A tyrosine, set on a helix with a serine, a leucine and a lysine following along the same face, marks this site on 50S ribosomal protein L29 from Planomicrobium sp. MB-3u-38.

The target sequence: MPTLSELMKGSEKLKFQILQQRMMEAPTYLTSLYFKLRADAVLRRAERRILREAKGRQKRKSRKGC

The starting binder, an antibody Fv: VH: QVQLVQSGAEVKKPGSSVKVSCKASGGTFSNSPIGWVRQAPGQGLEWVGSVIPIFGTANYARKFQGRVTITADKSSNIAYMELTSLRFEDTAVYYCARKDNPYYYLPGGFPTDPMDVWGQGTTVTVSS VL: QSALTQPPSASGSPGQSVTISCTGTYNGGVIWHLLSWYQQHAGKVPKLMIFELNKRPSGVPDRFSGSKSGNTASLTVSGLQAEDEADYYCSSFDKKIKGFVFGGGTKLTVL

The predicted pose of the binder on its target:
């Protein structure tokens, strides 16, 4: 089974890693939480893109088979 | 479902070393941090250290620095914790634990993730 | 001695609410939005009950809730039941220690 890491773009991985590092280094609770939420958003956006692309491939195969 | 299965109980003498293994099955091992937590008899949980297999990097609690080595073998899906110069106070149950999330194929990260999958524990007894 | 301090015990009668505190040290590095609570029944492995301060994993009843005020996180168990009798630990990453910390644990007794 391919992992999210295997299916993510290099740019998405880098953005996630930078945001996680900023979360760890943030001086206040709210700033740390802000970067956490941004990092989570990168993962959710990547996941939605991957799922959307998989659905598109499935629909094209289904039409050909029918 | 990821399952973590640990090596069996050990009885060791002071000054010796112990190496506990933790095998992951039913999931992907290499992308998730593996944490090691111990619990002495009648005591609380204590973080020993963690490894992030994709980076091969490990972090250790200060009290174990220099005595503990935590590694991961990505090809076999086994993590190891080796503790050297054993003392009587190292007598404890040693757990491996990690995050289990159906979206876990996250690109590495920090050992900040919660531990929702736990191994059964390995009892290490240091006795002369 | 732990960077996170918990009361050693707490108790309540069935149906009551009990709150367990978890207090960080002055000028500590605990990352509070990552704080978790673990439940451990005697002789069993720990179970994650709360993560990211106030989120519940699937299968954890909503009578378990987490919150924070200042340098103190709280686990509240409402509608207390006999099976809630266990040890409870708070835990988070601490950026000054550069590692995880656990509270000393709280033994919850159901009267």

Every structure and every effect on binding here is a computational judgment about a modelled interface, not a measurement. Binder residues carry H: or L: for the heavy or light chain, target residues have no prefix, and numbering is sequential along each chain.

At the start, that tyrosine, Tyr29, lies against L:Trp32, L:Lys68 and L:His33. The histidine also meets Met23, Ser32, Leu33 and Lys36, and L:Glu52 forms a salt bridge with Lys36. From CDR-H3, H:Phe110 covers Gln20 and Met24, while H:Leu106 reaches Leu43. Each round modifies the template, meaning the best design so far.

In round 1, H:p.Thr28Tyr, H:p.Leu106Ile, H:p.Gly108Pro and H:p.Thr112Arg are predicted to render the binder less sticky toward the target. The variant cannot be placed reliably, so there are no new contacts to read. Proline may restrict CDR-H3, and arginine puts a charge where threonine grazed Met24, but neither is tested alone.

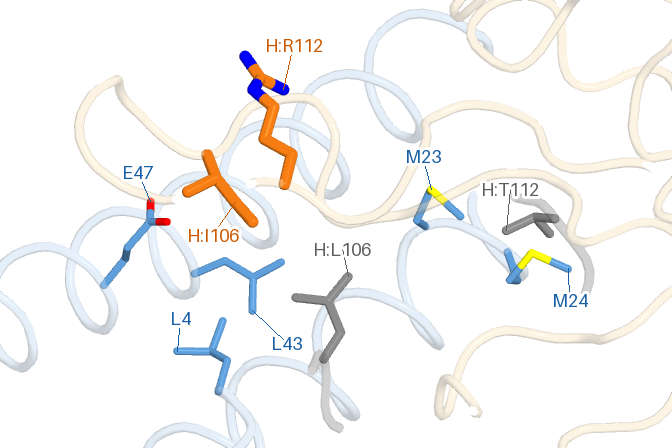
H:p.Leu106Ile and H:p.Thr112Arg laid onto the template pose near Leu43 and Met24, with old side chains gray, new ones orange and target residues blue. Dashes in these pictures mark polar contacts in a single prediction; a bond that most other predictions lack is treated as absent in the text.

Following H:p.Asn31Asp, H:p.Tyr103Leu, H:p.Leu106Tyr and H:p.Thr112Ile in round 2, predicted affinity is maintained relative to the template. In a shifted pose, H:Asp31 hydrogen-bonds to Ser5, H:Tyr106 sits on Gln20 instead of Leu43, and H:Ile112 settles against Met24. H:Phe110, however, gives up both Gln20 and Met24, so gains and losses may simply cancel. The template stands.

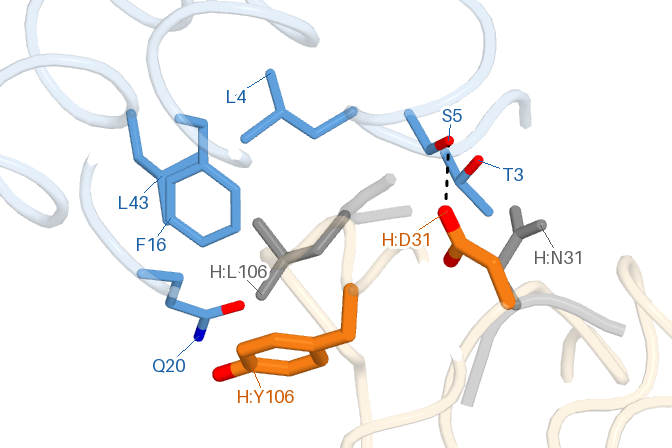
H:p.Asn31Asp and H:p.Leu106Tyr, with Ser5, Gln20 and Leu43.

The H:p.Thr28Arg variant of round 3 keeps about the same computed affinity. Threonine at this CDR-H1 position had no lasting contact, whereas arginine, with a shift in pose, finds a salt bridge to Glu6 and a hydrogen bond to the Met1 backbone. Polar bonds near a chain end may do little more than replace bonds to water. The arginine is not kept.

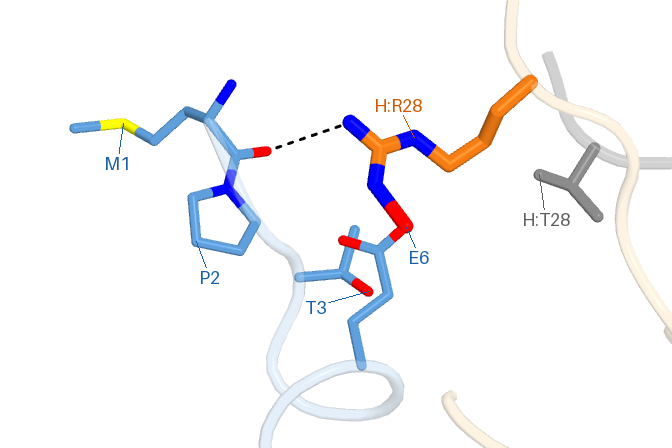
H:p.Thr28Arg near Met1 and Glu6, with the old binder laid onto the new pose.

In round 4, H:p.Tyr105Phe, L:p.Trp32Asp, L:p.Glu52Asp and L:p.Phe93Trp make the modelled binder less sticky, and are dropped. No trustworthy pose emerges. Judging from the old contacts, L:Asp32 removes an aromatic partner of Tyr29, the shorter L:Asp52 may struggle to reach Lys36, and L:Trp93 may crowd Met24.

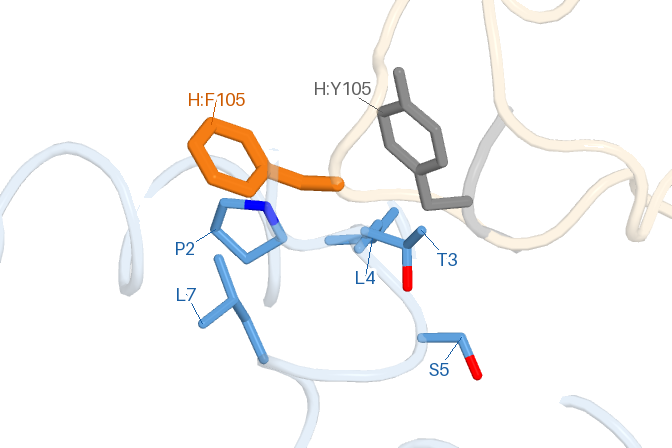
H:p.Tyr105Phe laid onto the template pose beside Thr3, Leu4 and Ser5.

With H:p.Phe55Asn in round 5, predicted affinity increases. The CDR-H2 phenylalanine only brushed Gln17, and the asparagine makes no persistent contact; the pose shifts and H:Phe110 leaves Gln20. The contacts do not explain the gain, although a small polar residue may suit a position where a ring has little to bury itself against. This variant becomes the template.

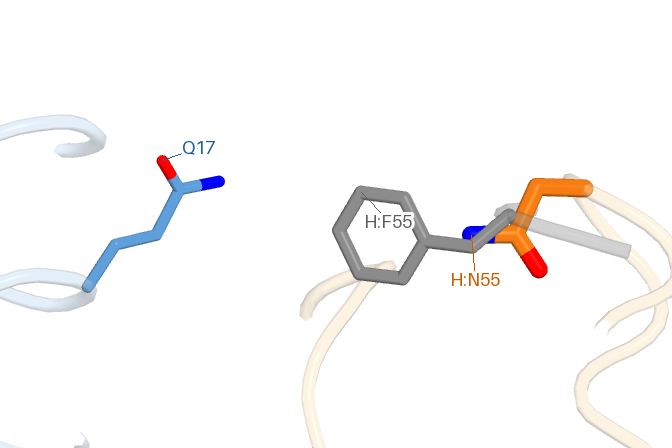
H:p.Phe55Asn, with Gln17.

The round 6 variant, carrying H:p.Phe110Tyr, L:p.Ile31Leu, L:p.Trp32Phe and L:p.His33Phe, is predicted to gain affinity. H:Tyr110 lies on Phe16 and Gln20 rather than Met24, L:Leu31 stays marginal, and L:Phe32 retains Tyr29. L:Phe33 keeps the histidine's neighbours but lacks its hydrogen bond to Ser32, which L:Lys95 takes up as the pose moves and L:Lys68 leaves Tyr29. A phenyl ring plausibly suits the largely nonpolar surroundings of Met23, Tyr29 and Leu33, though the credit cannot be divided. All four replacements enter the template.

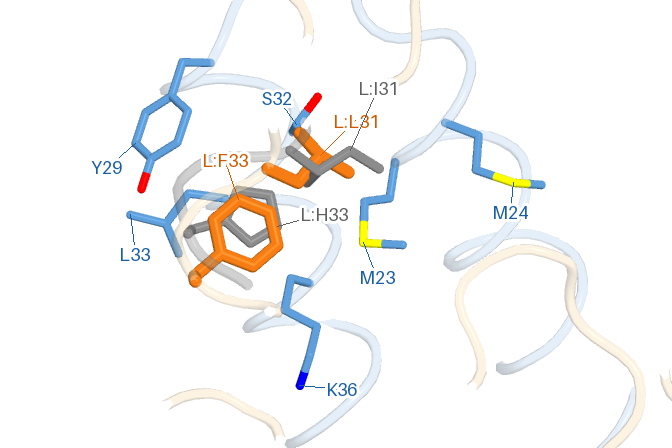
L:p.His33Phe and L:p.Ile31Leu, with Met23, Tyr29, Ser32, Leu33 and Lys36.

In round 7, H:p.Leu106Phe, H:p.Tyr110Arg, L:p.Leu31Met and L:p.Lys95Tyr leave the binder far less sticky in the prediction. The shifted pose does offer contacts: H:Phe106 with Leu7, Ile50 and Leu51, L:Met31 with Ser32, and L:Tyr95 with Pro27 through Tyr29. But H:Arg110 abandons Phe16 and Gln20, the L:Lys95 hydrogen bonds to Ser32 and the Ala26 backbone vanish, L:Phe33 loses Met23, and L:Leu34 loses Lys36. New contacts at the edges seem a poor exchange for central ones, and the set is discarded.

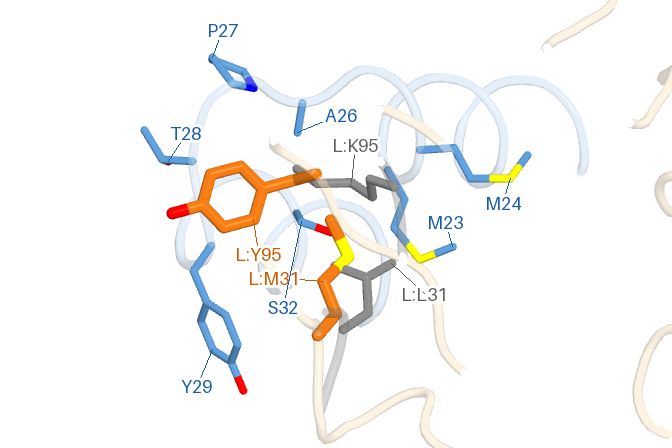
L:p.Lys95Tyr and L:p.Leu31Met, with Ala26, Pro27, Thr28, Tyr29 and Ser32.

Computed affinity holds about level after H:p.Tyr105Ser in round 8. The tyrosine rested on Thr3, while the serine merely skims Ser5. Losing a whole ring with so little effect suggests that the Thr3 contact contributes little. The template is unchanged.

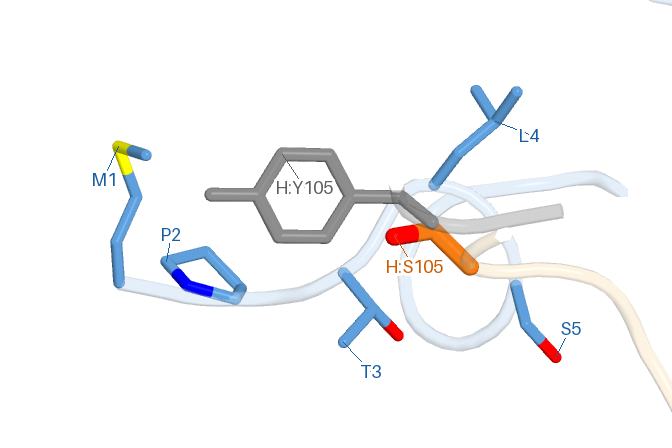
H:p.Tyr105Ser, with Thr3, Leu4 and Ser5.

In round 9, the variant with H:p.Tyr110Gly, H:p.Thr112Phe, L:p.Leu31Phe and L:p.Asp94Ala loses predicted affinity and is set aside. Both new rings lie against Met23 and Met24, and L:Ala94, like the aspartate, has no regular partner. Glycine, however, vacates Phe16 and Gln20, and the altered pose separates L:Leu34 from Lys36 and L:Lys95 from Ser32. Extra cover on the methionines apparently does not make up for the other changes.

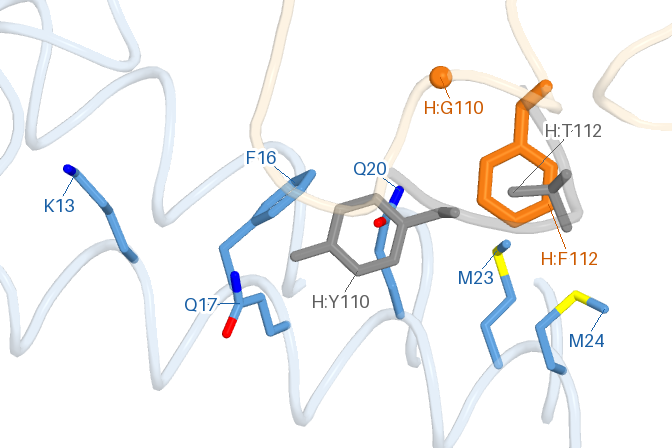
H:p.Thr112Phe and H:p.Tyr110Gly, with Phe16, Gln20, Met23 and Met24.

In round 10, H:p.Tyr105Asn renders the modelled binder no more or less sticky. The Thr3 contact gives way to a backbone hydrogen bond with Ser5, and neighbouring H:Tyr104 picks up Leu43. With tyrosine, serine and asparagine faring alike, this position looks permissive. The template keeps its tyrosine.

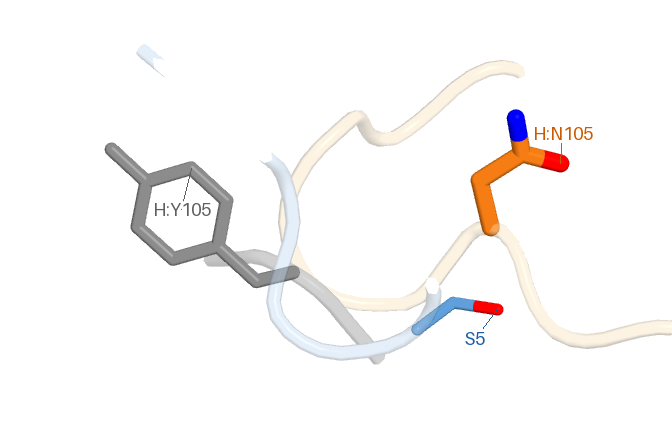
H:p.Tyr105Asn beside Ser5, with the old binder laid onto the new pose.

Following H:p.Pro33Ala, H:p.Tyr110Phe, H:p.Thr112Ile and L:p.Phe33His in round 11, expected affinity is maintained. H:Ala33 stays out of the interface, H:Phe110 covers Gln20, Gln21 and Met24, and H:Ile112 keeps Met23 while trading Met24 for Lys36. L:His33 recovers its Ser32 hydrogen bond as L:Lys95 loses its own. Two round 6 replacements are thus reversed without evident cost, so either ring may serve at each position, unless the accompanying changes compensate. Nothing is carried forward.

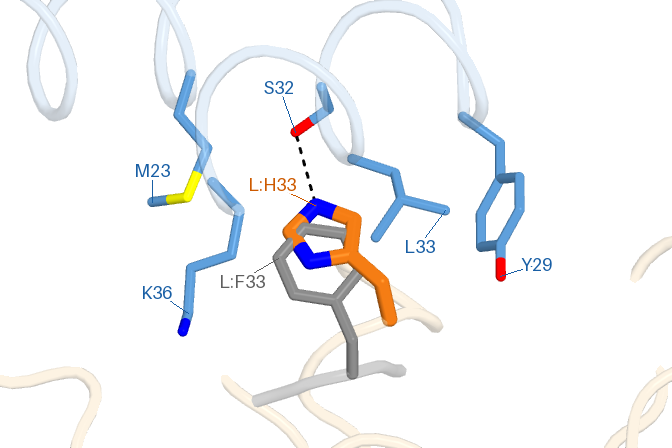
L:p.Phe33His among Met23, Tyr29, Ser32, Leu33 and Lys36.

The H:p.Pro111Gly variant of round 12 is predicted to keep its affinity. Met24 loses contact with both this position and H:Thr112, but H:Tyr104 gains Leu43, H:Leu106 gains Phe16 and L:Leu31 gains Met23. A more flexible loop may just redistribute its contacts. The proline stays in the template.

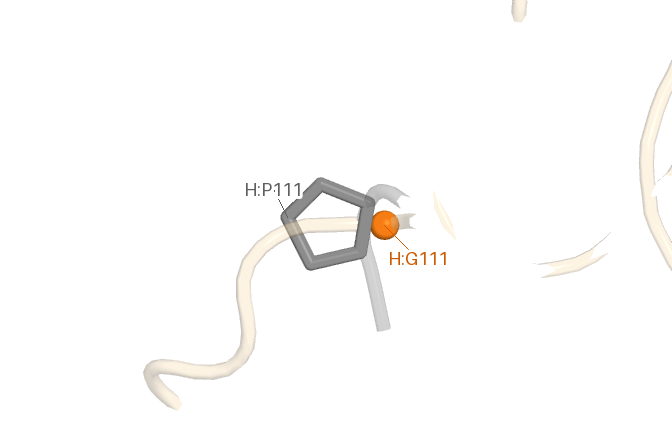
H:p.Pro111Gly, with the old binder laid onto the new pose and no target residue close enough to draw.

In round 13, H:p.Tyr104Arg, L:p.Val30Tyr, L:p.Phe33Gln and L:p.Leu34Ile are predicted to make the binder far less sticky, and are not retained. Without a dependable pose, only the old contacts offer clues. Glutamine replaces the ring lodged among Met23, Tyr29 and Leu33 with a flexible amide, while isoleucine reshapes the side chain next to Lys36; either could contribute.

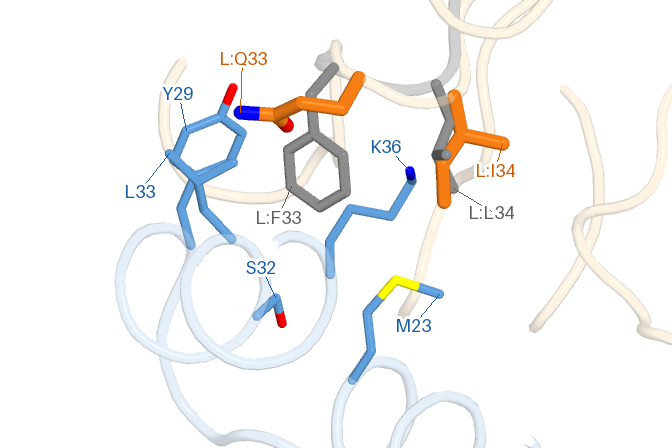
L:p.Phe33Gln and L:p.Leu34Ile laid onto the template pose near Met23, Tyr29 and Lys36.

Predicted affinity decreases with L:p.Leu34Lys in round 14. Leucine lay against Lys36, whereas the new lysine hardly reaches it. As the pose shifts, H:Leu106 gains Phe16 and L:Lys95 bonds to the Met23 backbone, without offsetting the loss. This replacement is isolated, and the likely reading is that Lys36 accepts a nonpolar neighbour along its hydrocarbon stem but repels another positive charge. Leucine remains.

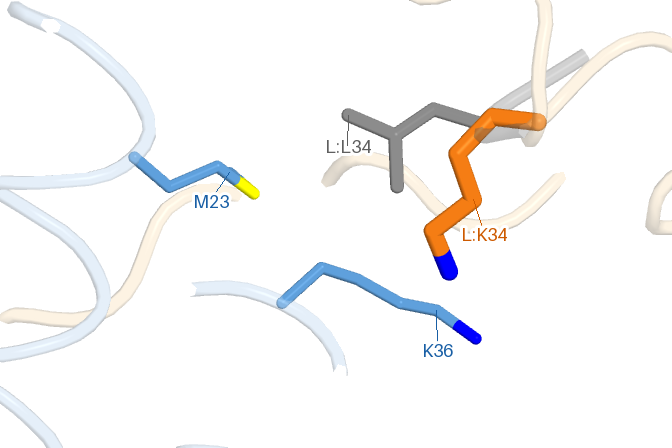
L:p.Leu34Lys, with Met23 and Lys36.

The round 15 variant, with H:p.Tyr104Leu, H:p.Tyr110Lys, L:p.Phe32Tyr and L:p.Phe33Arg, loses a great deal of computed affinity. Its position on the target is uncertain. Two rings, one formerly on Phe16 and Gln20 and the other beside Lys36, become flexible cations, so lost packing and charge repulsion are both plausible. The template stands.

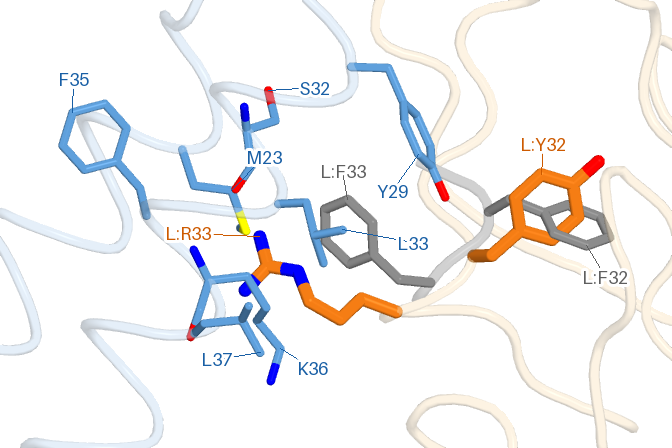
L:p.Phe33Arg and L:p.Phe32Tyr laid onto the template pose near Tyr29, Leu33 and Lys36.

In round 16, H:p.Leu106Gly, L:p.Leu31Asn, L:p.Phe33Lys and L:p.Leu34Val render the binder far less sticky by prediction, and are discarded. Again no arrangement is convincing. H:Leu106 and L:Leu31 made only glancing contacts, so suspicion falls more on swapping the ring beside Lys36 for a like charge and shortening the adjacent leucine.

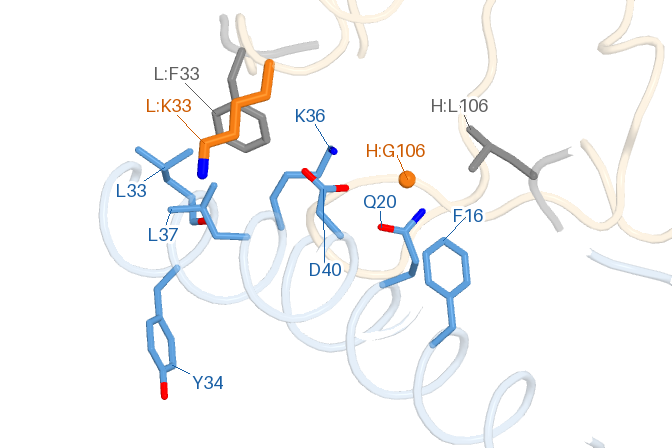
L:p.Phe33Lys and H:p.Leu106Gly laid onto the template pose, with Phe16, Leu33, Lys36 and Asp40.

After H:p.Tyr105Trp, L:p.Val30Tyr, L:p.Phe33Ser and L:p.Glu52Asn in round 17, expected affinity falls steeply, so the template is kept. The variant has no well-defined placement. Serine is probably too small to span the surface from Met23 to Lys36 as phenylalanine did, and neutral asparagine cannot preserve the salt bridge to Lys36. The two enlarged side chains may also play a part.

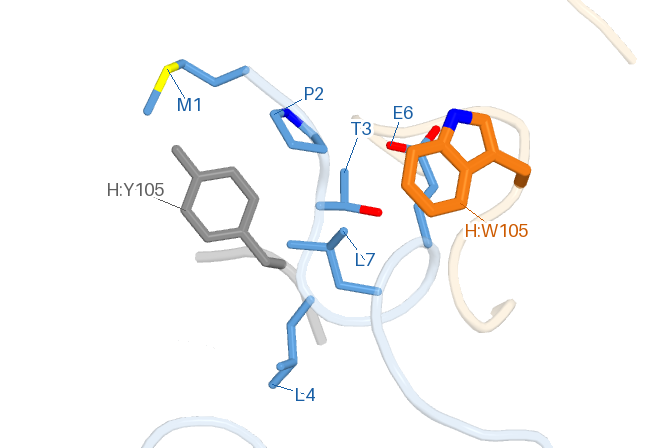
H:p.Tyr105Trp laid onto the template pose near Pro2, Thr3 and Leu4.

In round 18, the variant with H:p.Lys99Gln, H:p.Gly109Ile, H:p.Thr112Phe and L:p.Phe100Trp gains predicted affinity and becomes the template. H:Ile109 reaches Gln17, where glycine offered nothing, and H:Phe112 adds Gln20 to the threonine's Met23 and Met24. The pose adjusts, bringing H:Tyr104 onto Leu4 and Leu43 and H:Leu106 onto Ser5. H:Gln99 and L:Trp100, like their predecessors, make no sustained contact, though they could act indirectly. H:Phe112 also appeared in the round 9 loss, where H:Tyr110 was removed, so any benefit from it may depend on its neighbours.

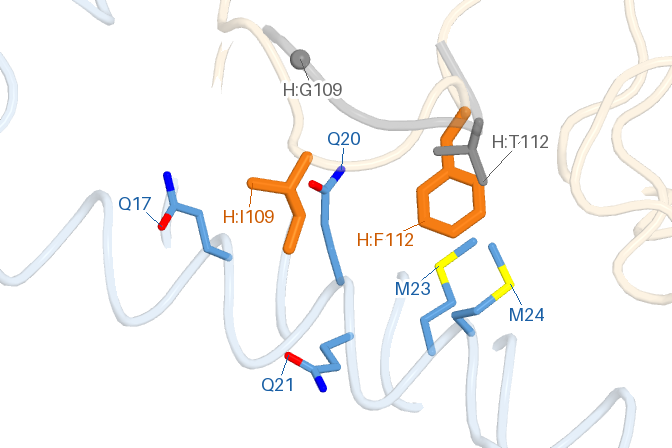
H:p.Thr112Phe and H:p.Gly109Ile, with Gln17, Gln20, Met23 and Met24.

The best design overall combines the replacements of rounds 5, 6 and 18. It is predicted to bind far better than the starting Fv, with moderate confidence in the modelled interface.

Its sequence: VH: QVQLVQSGAEVKKPGSSVKVSCKASGGTFSNSPIGWVRQAPGQGLEWVGSVIPINGTANYARKFQGRVTITADKSSNIAYMELTSLRFEDTAVYYCARQDNPYYYLPGIYPFDPMDVWGQGTTVTVSS VL: QSALTQPPSASGSPGQSVTISCTGTYNGGVLFFLLSWYQQHAGKVPKLMIFELNKRPSGVPDRFSGSKSGNTASLTVSGLQAEDEADYYCSSFDKKIKGWVFGGGTKLTVL

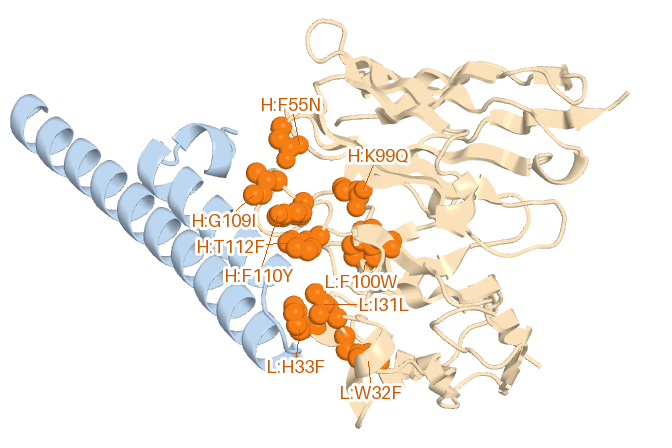
The whole final complex, with the target pale blue, the binder pale orange and side chains that differ from the start as orange spheres.

The predictions favor a binder that covers the target's helical surface from Gln20 to Lys36 with rings and other nonpolar side chains. On the light chain, that means L:Phe33, or possibly histidine, among Met23, Tyr29, Ser32, Leu33 and Lys36, with L:Phe32 and L:Tyr26 against Tyr29. Lys36 is served by a nonpolar L:Leu34 and an acidic L:Glu52. L:Phe93 covers Met24, and L:Lys95 supplies hydrogen bonds to Ser32 and the backbone of Met23, Met24 and Ala26.

On the heavy chain, they favor aromatic H:Tyr110 and H:Phe112 over Gln20 and the methionines, accompanied by H:Ile109 on Gln17, H:Leu106 on Ser5, Met8 and Phe16, and H:Tyr104 on Leu4, Leu43 and Glu47. At the margin, H:Asn55 is preferred to phenylalanine, the only gain traced to a single replacement. Extra polar bonds to the target's amino terminus bring no predicted advantage.

The clearest thing to avoid is a positive charge in place of L:Leu34, beside Lys36. The predictions also argue against giving up the ring of L:Phe33 or H:Tyr110: every variant that does so fares worse, though always in company with other replacements.